Side-chain edits in a nanobody designed against a ParB domain protein

The target was a ParB N-terminal domain-containing protein from Pseudomonadota, with the sequence: MAKNSLDAYGAAGKTNLLFFDPEKLVLVTDKTSPLYDDRVHLPVDEMMAHNIDYQGIVMPIEISKNPETGDVEVVVGRQRVKACRLANIWRKERGAAPRQVPAIVFKGKREYALDAIVSDVKRI

The starting nanobody, numbered sequentially along its chain, was: EVQLVESGGGLVQTGDSLRLSCAASGSISDIDLVAWFRQAPGKQRELVARVLSRGSTTYADFAKVRFTISRDTAKQTVYLQMSSLRPEDTAVYYCAVYKDFKSYWGQGTQVTVSS

All structures and binding effects described here were predicted by computation, and none was measured.

The first mutant combined p.Asp32Glu in CDR1 with p.Lys102Gly in CDR3, and its predicted affinity was about that of the starting design. Glu32, like the shorter aspartate, only grazed target Asn51, and neither lysine nor glycine at 102 kept a steady contact. Elsewhere, binder Phe37 came to rest against target His50, while binder Arg50 stopped packing on it. The starting sequence remained the working design.

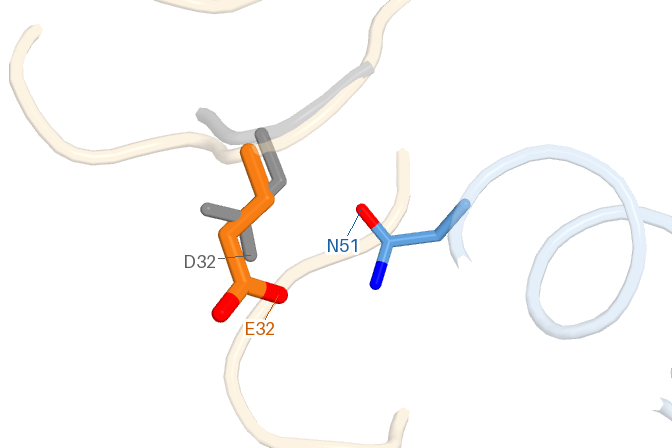
The p.Asp32Glu edit near target Asn51, with the old side chain in gray, the new one in orange and target residues in blue. Here and below, any dashes link polar atoms that lie close in one sampled model; the text follows the consensus of the predictions, so the two can differ.

The CDR3 edits p.Tyr98His and p.Phe101Trp together made the nanobody far less likely to bind, by the model. Tyr98 had lain against target Met47, Met48 and Asn51, and Phe101 against target Met59, but the mutant could not be placed reliably. A smaller, more polar ring at 98 or a bulkier one at 101 might have disturbed this packing; the pair did not show which.

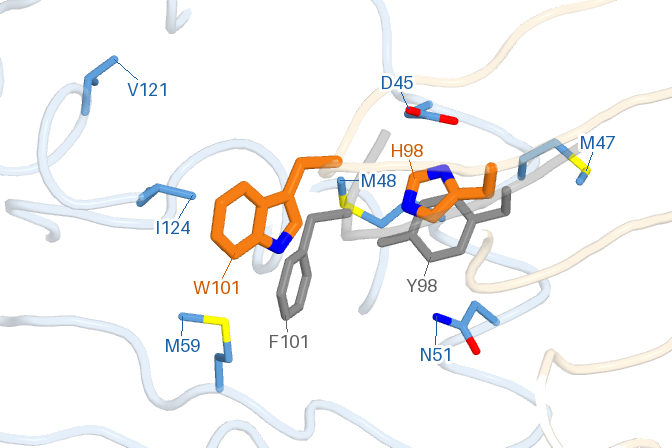
The p.Tyr98His and p.Phe101Trp edits among target Asp45, Met47, Met48, Asn51, Met59, Val121 and Ile124.

For p.Phe101Leu with p.Ser103Trp, also in CDR3, the predicted effect was strongly negative. No dependable complex emerged. Besides replacing the ring that touched target Met59, the pair removed a serine that had hydrogen-bonded to target Asp45 and fitted against target Met47. Tryptophan may have been too large for that spot, although neither edit was isolated here.

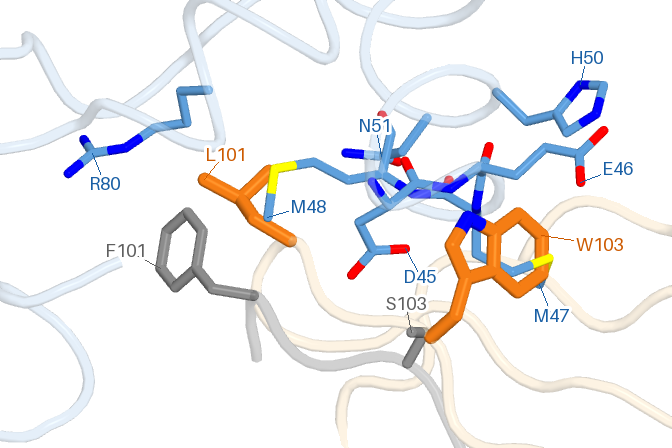
The p.Phe101Leu and p.Ser103Trp edits, laid onto the working design's pose, near target Asp45, Glu46, Met47, Met48 and Arg80.

Pairing p.Asp32Glu with p.Leu52Gly in CDR2 gave a much higher predicted affinity. Where Asp32 had scarcely reached target Asn51, Glu32 now hydrogen-bonded to both Asn51 and Gln55. Leu52 had pressed on target Tyr54, which Gly52 hardly touched, and binder Leu33 took up contact with that ring. Binder Phe37 also gained packing on target His50, and binder Arg50 on target Asp53. Since Glu32 had formed no such bonds in the first mutant, removing the leucine plausibly let the loops settle closer and brought the glutamate within reach. The glycine was never tested alone, however, so the gain belonged to the pair. This mutant became the working design.

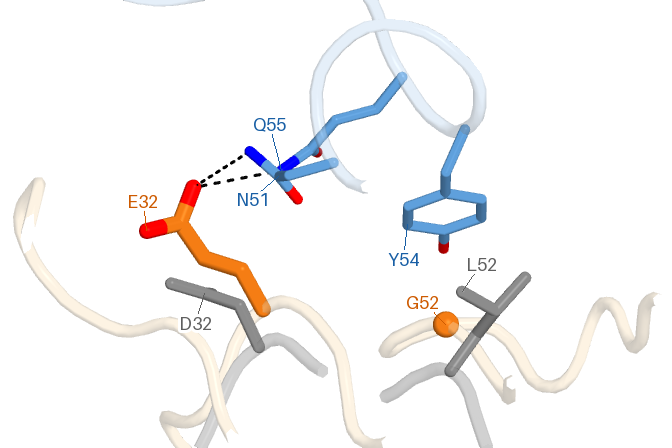
The p.Asp32Glu and p.Leu52Gly edits beside target Asn51, Tyr54 and Gln55.

With p.Ala35Ser in CDR1, predicted affinity fell sharply. The alanine's methyl group had touched target Met47, whereas the serine mutant had no trustworthy pose. Serine is only a little larger, so the likelier cause was polarity: a hydroxyl buried against methionine gives up water without finding a good partner.

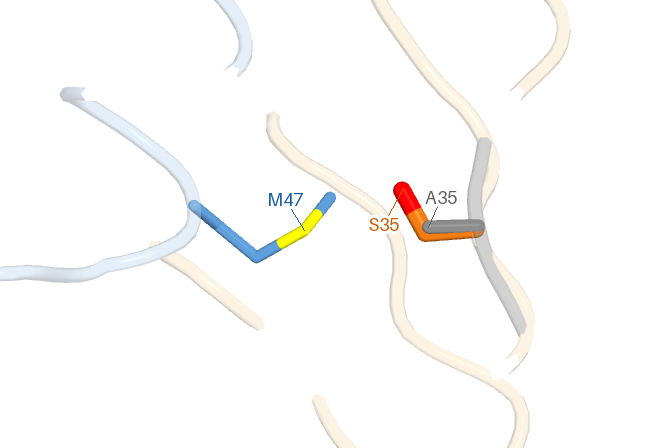
The p.Ala35Ser edit, laid onto the working design's pose, beside target Met47.

A mutant carrying p.Arg50Tyr and p.Arg54Met, both in CDR2, was much less likely to bind, by the model. Arg50 had hydrogen-bonded to the backbone and side chain of target His50, packed on His50 and Asp53, and formed a salt bridge with Asp53, despite the nearby positive charge of target Arg94. Tyr50 offered only packing, on target His50 and Tyr54. Met54 merely brushed target Tyr54, to which Arg54 had made a backbone hydrogen bond. The pose shifted, and binder Ser53 lost a hydrogen bond and binder Ser56 its packing, both with that same tyrosine.

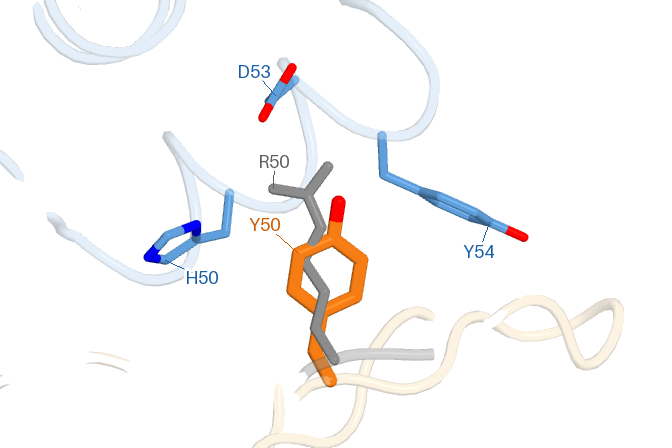
The p.Arg50Tyr edit with target His50, Asp53 and Tyr54.

On its own, p.Arg50Tyr had a large negative predicted effect. The model found no convincing arrangement for the complex, so this edit could account for the previous loss without p.Arg54Met. Arginine offers a positive charge and hydrogen-bond donors at the end of a long chain. A neutral, rigid ring apparently could not serve target His50 and Asp53 in the same way.

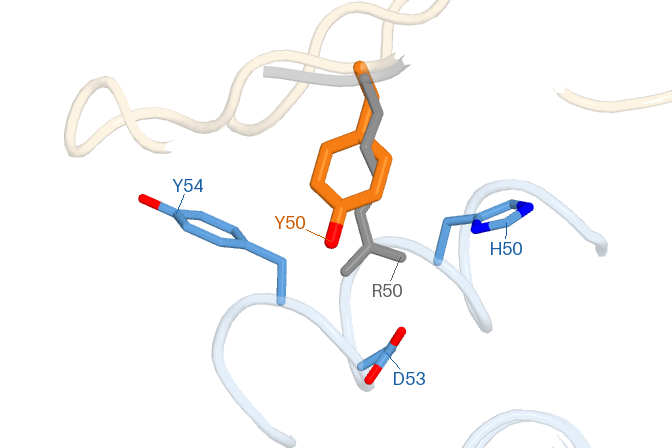
The p.Arg50Tyr edit, laid onto the working design's pose, near target His50, Asp53 and Tyr54.

Predicted affinity was far lower after p.Ala96Met in CDR3. Ala96 had sat against target Met47, but the mutant adopted a different pose, with Met96 on target Thr32. Both side chains are nonpolar, which pointed to size: the longer one probably filled space that the target's methionine needed.

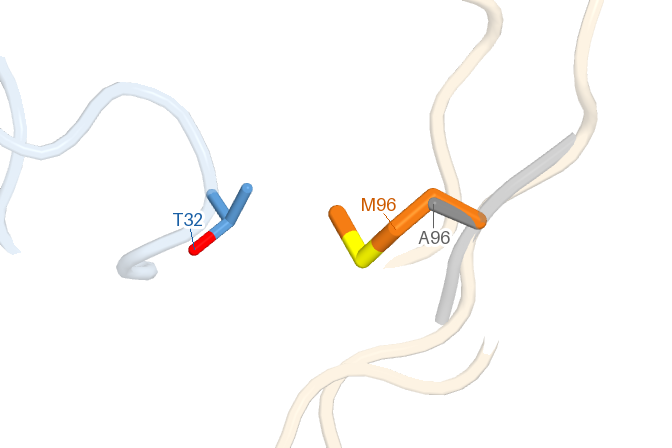
The p.Ala96Met edit beside target Thr32, with the earlier binder laid onto the new pose.

The combination of p.Arg50Gly and p.Tyr98Phe left the nanobody far less likely to bind, by the model. No credible pose was obtained. Glycine removed the side chain that had engaged target His50 and Asp53, whereas phenylalanine kept a ring that could in principle still cover target Met47, Met48 and Asn51. Given the result with Tyr50, losing the arginine was the more probable cause, though a cost from Phe98 was not excluded.

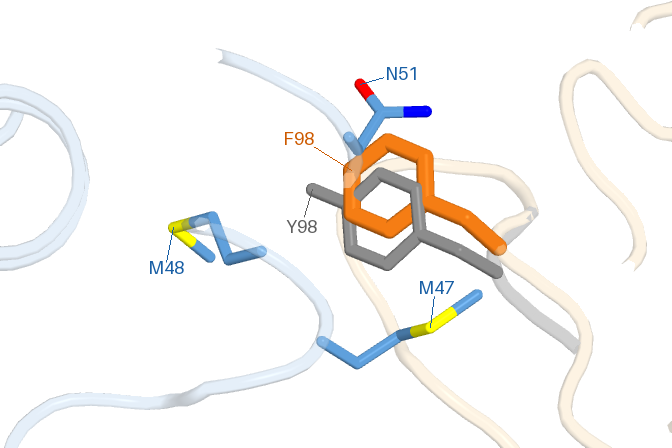
The p.Tyr98Phe edit with target Met47, Met48 and Asn51.

Introduced alone, p.Phe101Leu had a positive predicted effect. In the working design, Phe101 had packed on target Met59, Arg80 and Ile124. Leu101 kept Arg80 and Ile124 but left Met59, and binder Glu32 lost its hydrogen bond to target Asn51. These losses did not explain the gain, though a smaller aliphatic side chain may have fitted more easily against the isoleucine and the arginine's hydrocarbon stem. The result also cast suspicion on Trp103 in the earlier pair, albeit in a different background. The leucine was carried forward into the working design.

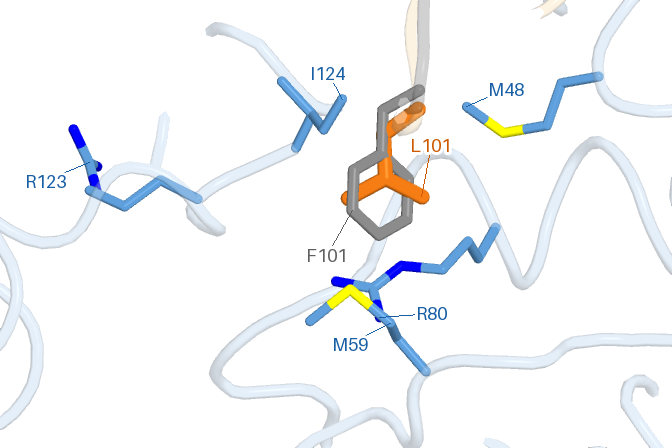
The p.Phe101Leu edit among target Met48, Met59, Arg80, Arg123 and Ile124.

The CDR2 edit p.Arg54Lys left predicted affinity essentially unchanged. Lysine made the same hydrogen bond to target Tyr54 as arginine. That bond came from the binder's backbone, which presumably made one long, basic side chain as suitable as the other. The working design kept Arg54.

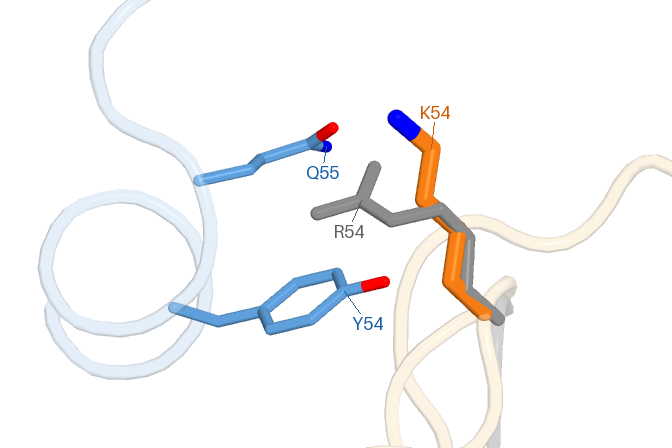
The p.Arg54Lys edit beside target Tyr54 and Gln55.

The p.Ala35Leu mutant had a lower predicted affinity. Leucine retained the alanine's contact with target Met47 and also reached target His50, but its neighbours gave ground: binder Glu32 lost its hydrogen bond to target Gln55, Leu33 its packing on target Met47, and Phe37 its packing on target Glu46. The extra bulk seemed to wedge the surfaces apart. Taken with the larger loss for serine, this suggested that position 35 needed to be both nonpolar and small.

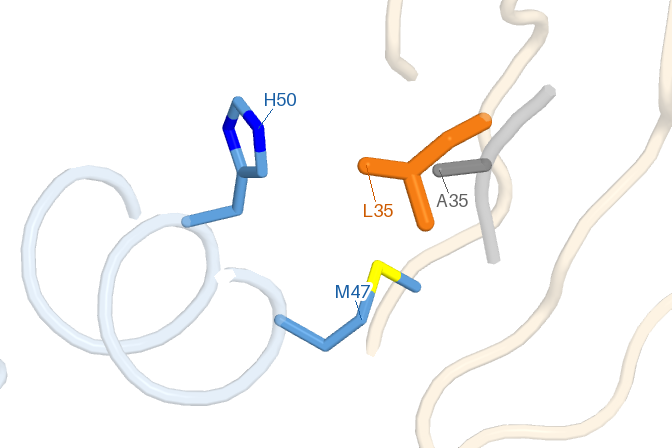
The p.Ala35Leu edit against target Met47 and His50.

With p.Tyr98His as its only edit, the nanobody was about as likely to bind as before, by the model. Histidine covered target Met47, Met48 and Asn51 as tyrosine had. Binder Glu32 regained its hydrogen bond to target Asn51, while binder Ser56 and Trp105 slipped off target Tyr54 and Met47, respectively. Either flat ring appeared adequate, which made Trp101 the likelier source of the second mutant's loss, although the background had since changed. Tyr98 was retained.

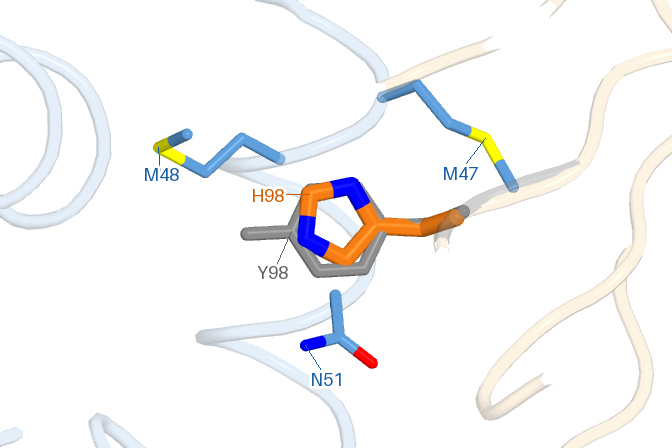
The p.Tyr98His edit over target Met47, Met48 and Asn51.

The predicted effect of p.Ser103Asp was strongly negative. Serine had hydrogen-bonded to target Asp45 and packed on target Met47; with aspartate, the model could not settle on a pose. The edit replaced a hydrogen-bond donor with a negative charge, which probably repelled Asp45 and perhaps the adjacent target Glu46.

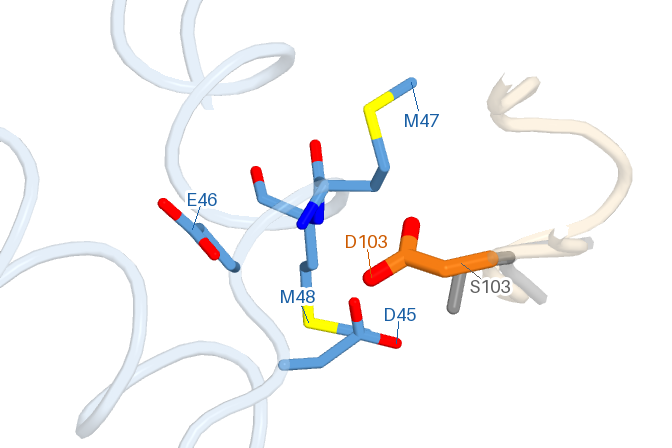
The p.Ser103Asp edit, laid onto the working design's pose, near target Asp45, Glu46, Met47 and Met48.

Together, p.Ala35Asn and the CDR2 edit p.Ser53Gly lowered predicted affinity greatly. Ala35 had touched target Met47, and Ser53 had bonded to target Tyr54 through both backbone and side chain, but the mutant lacked a reliable pose. Asparagine is larger and more polar than alanine, the two properties already implicated at 35. Glycine might also have loosened CDR2, and the contributions could not be separated.

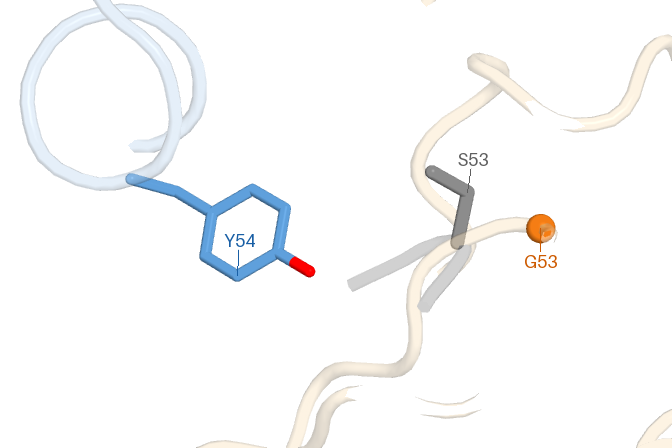
The p.Ser53Gly edit beside target Tyr54.

Predicted affinity hardly moved with p.Ser53Tyr. Tyr53 preserved the backbone hydrogen bond to target Tyr54 and exchanged the serine's side-chain bond for packing on that residue, while binder Ser56 lost its contact there. The changes seemed to balance, indicating that the serine hydroxyl was replaceable. The edit was not kept.

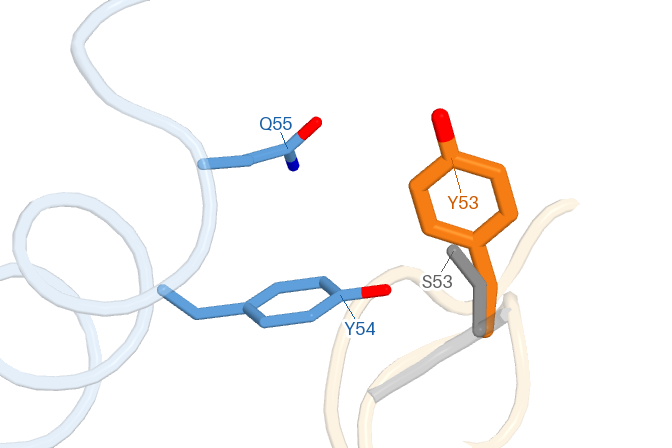
The p.Ser53Tyr edit with target Tyr54 and Gln55.

The best design overall carried p.Asp32Glu, p.Leu52Gly and p.Phe101Leu. Its interface was modelled with confidence, and its predicted affinity was much higher than at the start.

Its sequence was: EVQLVESGGGLVQTGDSLRLSCAASGSISDIELVAWFRQAPGKQRELVARVGSRGSTTYADFAKVRFTISRDTAKQTVYLQMSSLRPEDTAVYYCAVYKDLKSYWGQGTQVTVSS

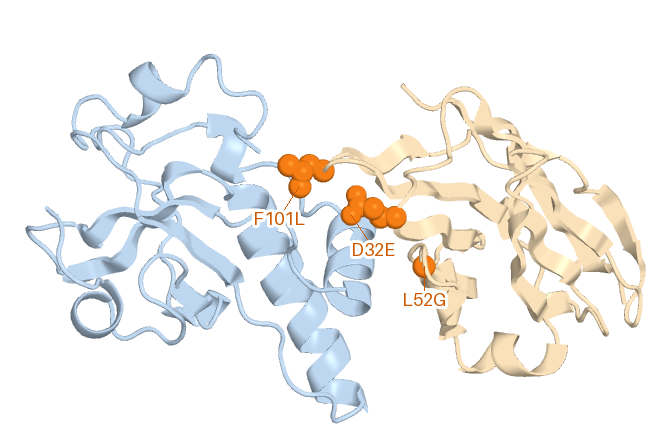
The final complex, with the target in pale blue, the binder in pale orange and the side chains that differ from the start as orange spheres.

Overall, the predictions favored a binder that fitted closely around the helical stretch from target Glu46 to Gln55. Target Met47 was enclosed by binder Leu33, Ala35, Phe37, Ala96, Tyr98, Ser103 and Trp105. This cluster was best served by alanine at 35 and 96, with a tyrosine or histidine ring at 98. The preferred polar partners were arginine at 50 for target His50 and Asp53, and a small hydrogen-bond donor at 103 for target Asp45. Framework Arg45 and Leu47, which were never edited, met target Glu46 and His50, respectively.

Toward the edges, the model favored glutamate at 32, reaching target Gln55, in combination with glycine at 52, and leucine at 101 against target Arg80 and Ile124. Positions 53 and 54 held target Tyr54 partly through their backbones and tolerated the single substitutions tried. The predictions argued against added bulk at 35 or 96, polarity at 35, a negative charge at 103, loss of Arg50 and, less certainly, tryptophan at 101 or 103.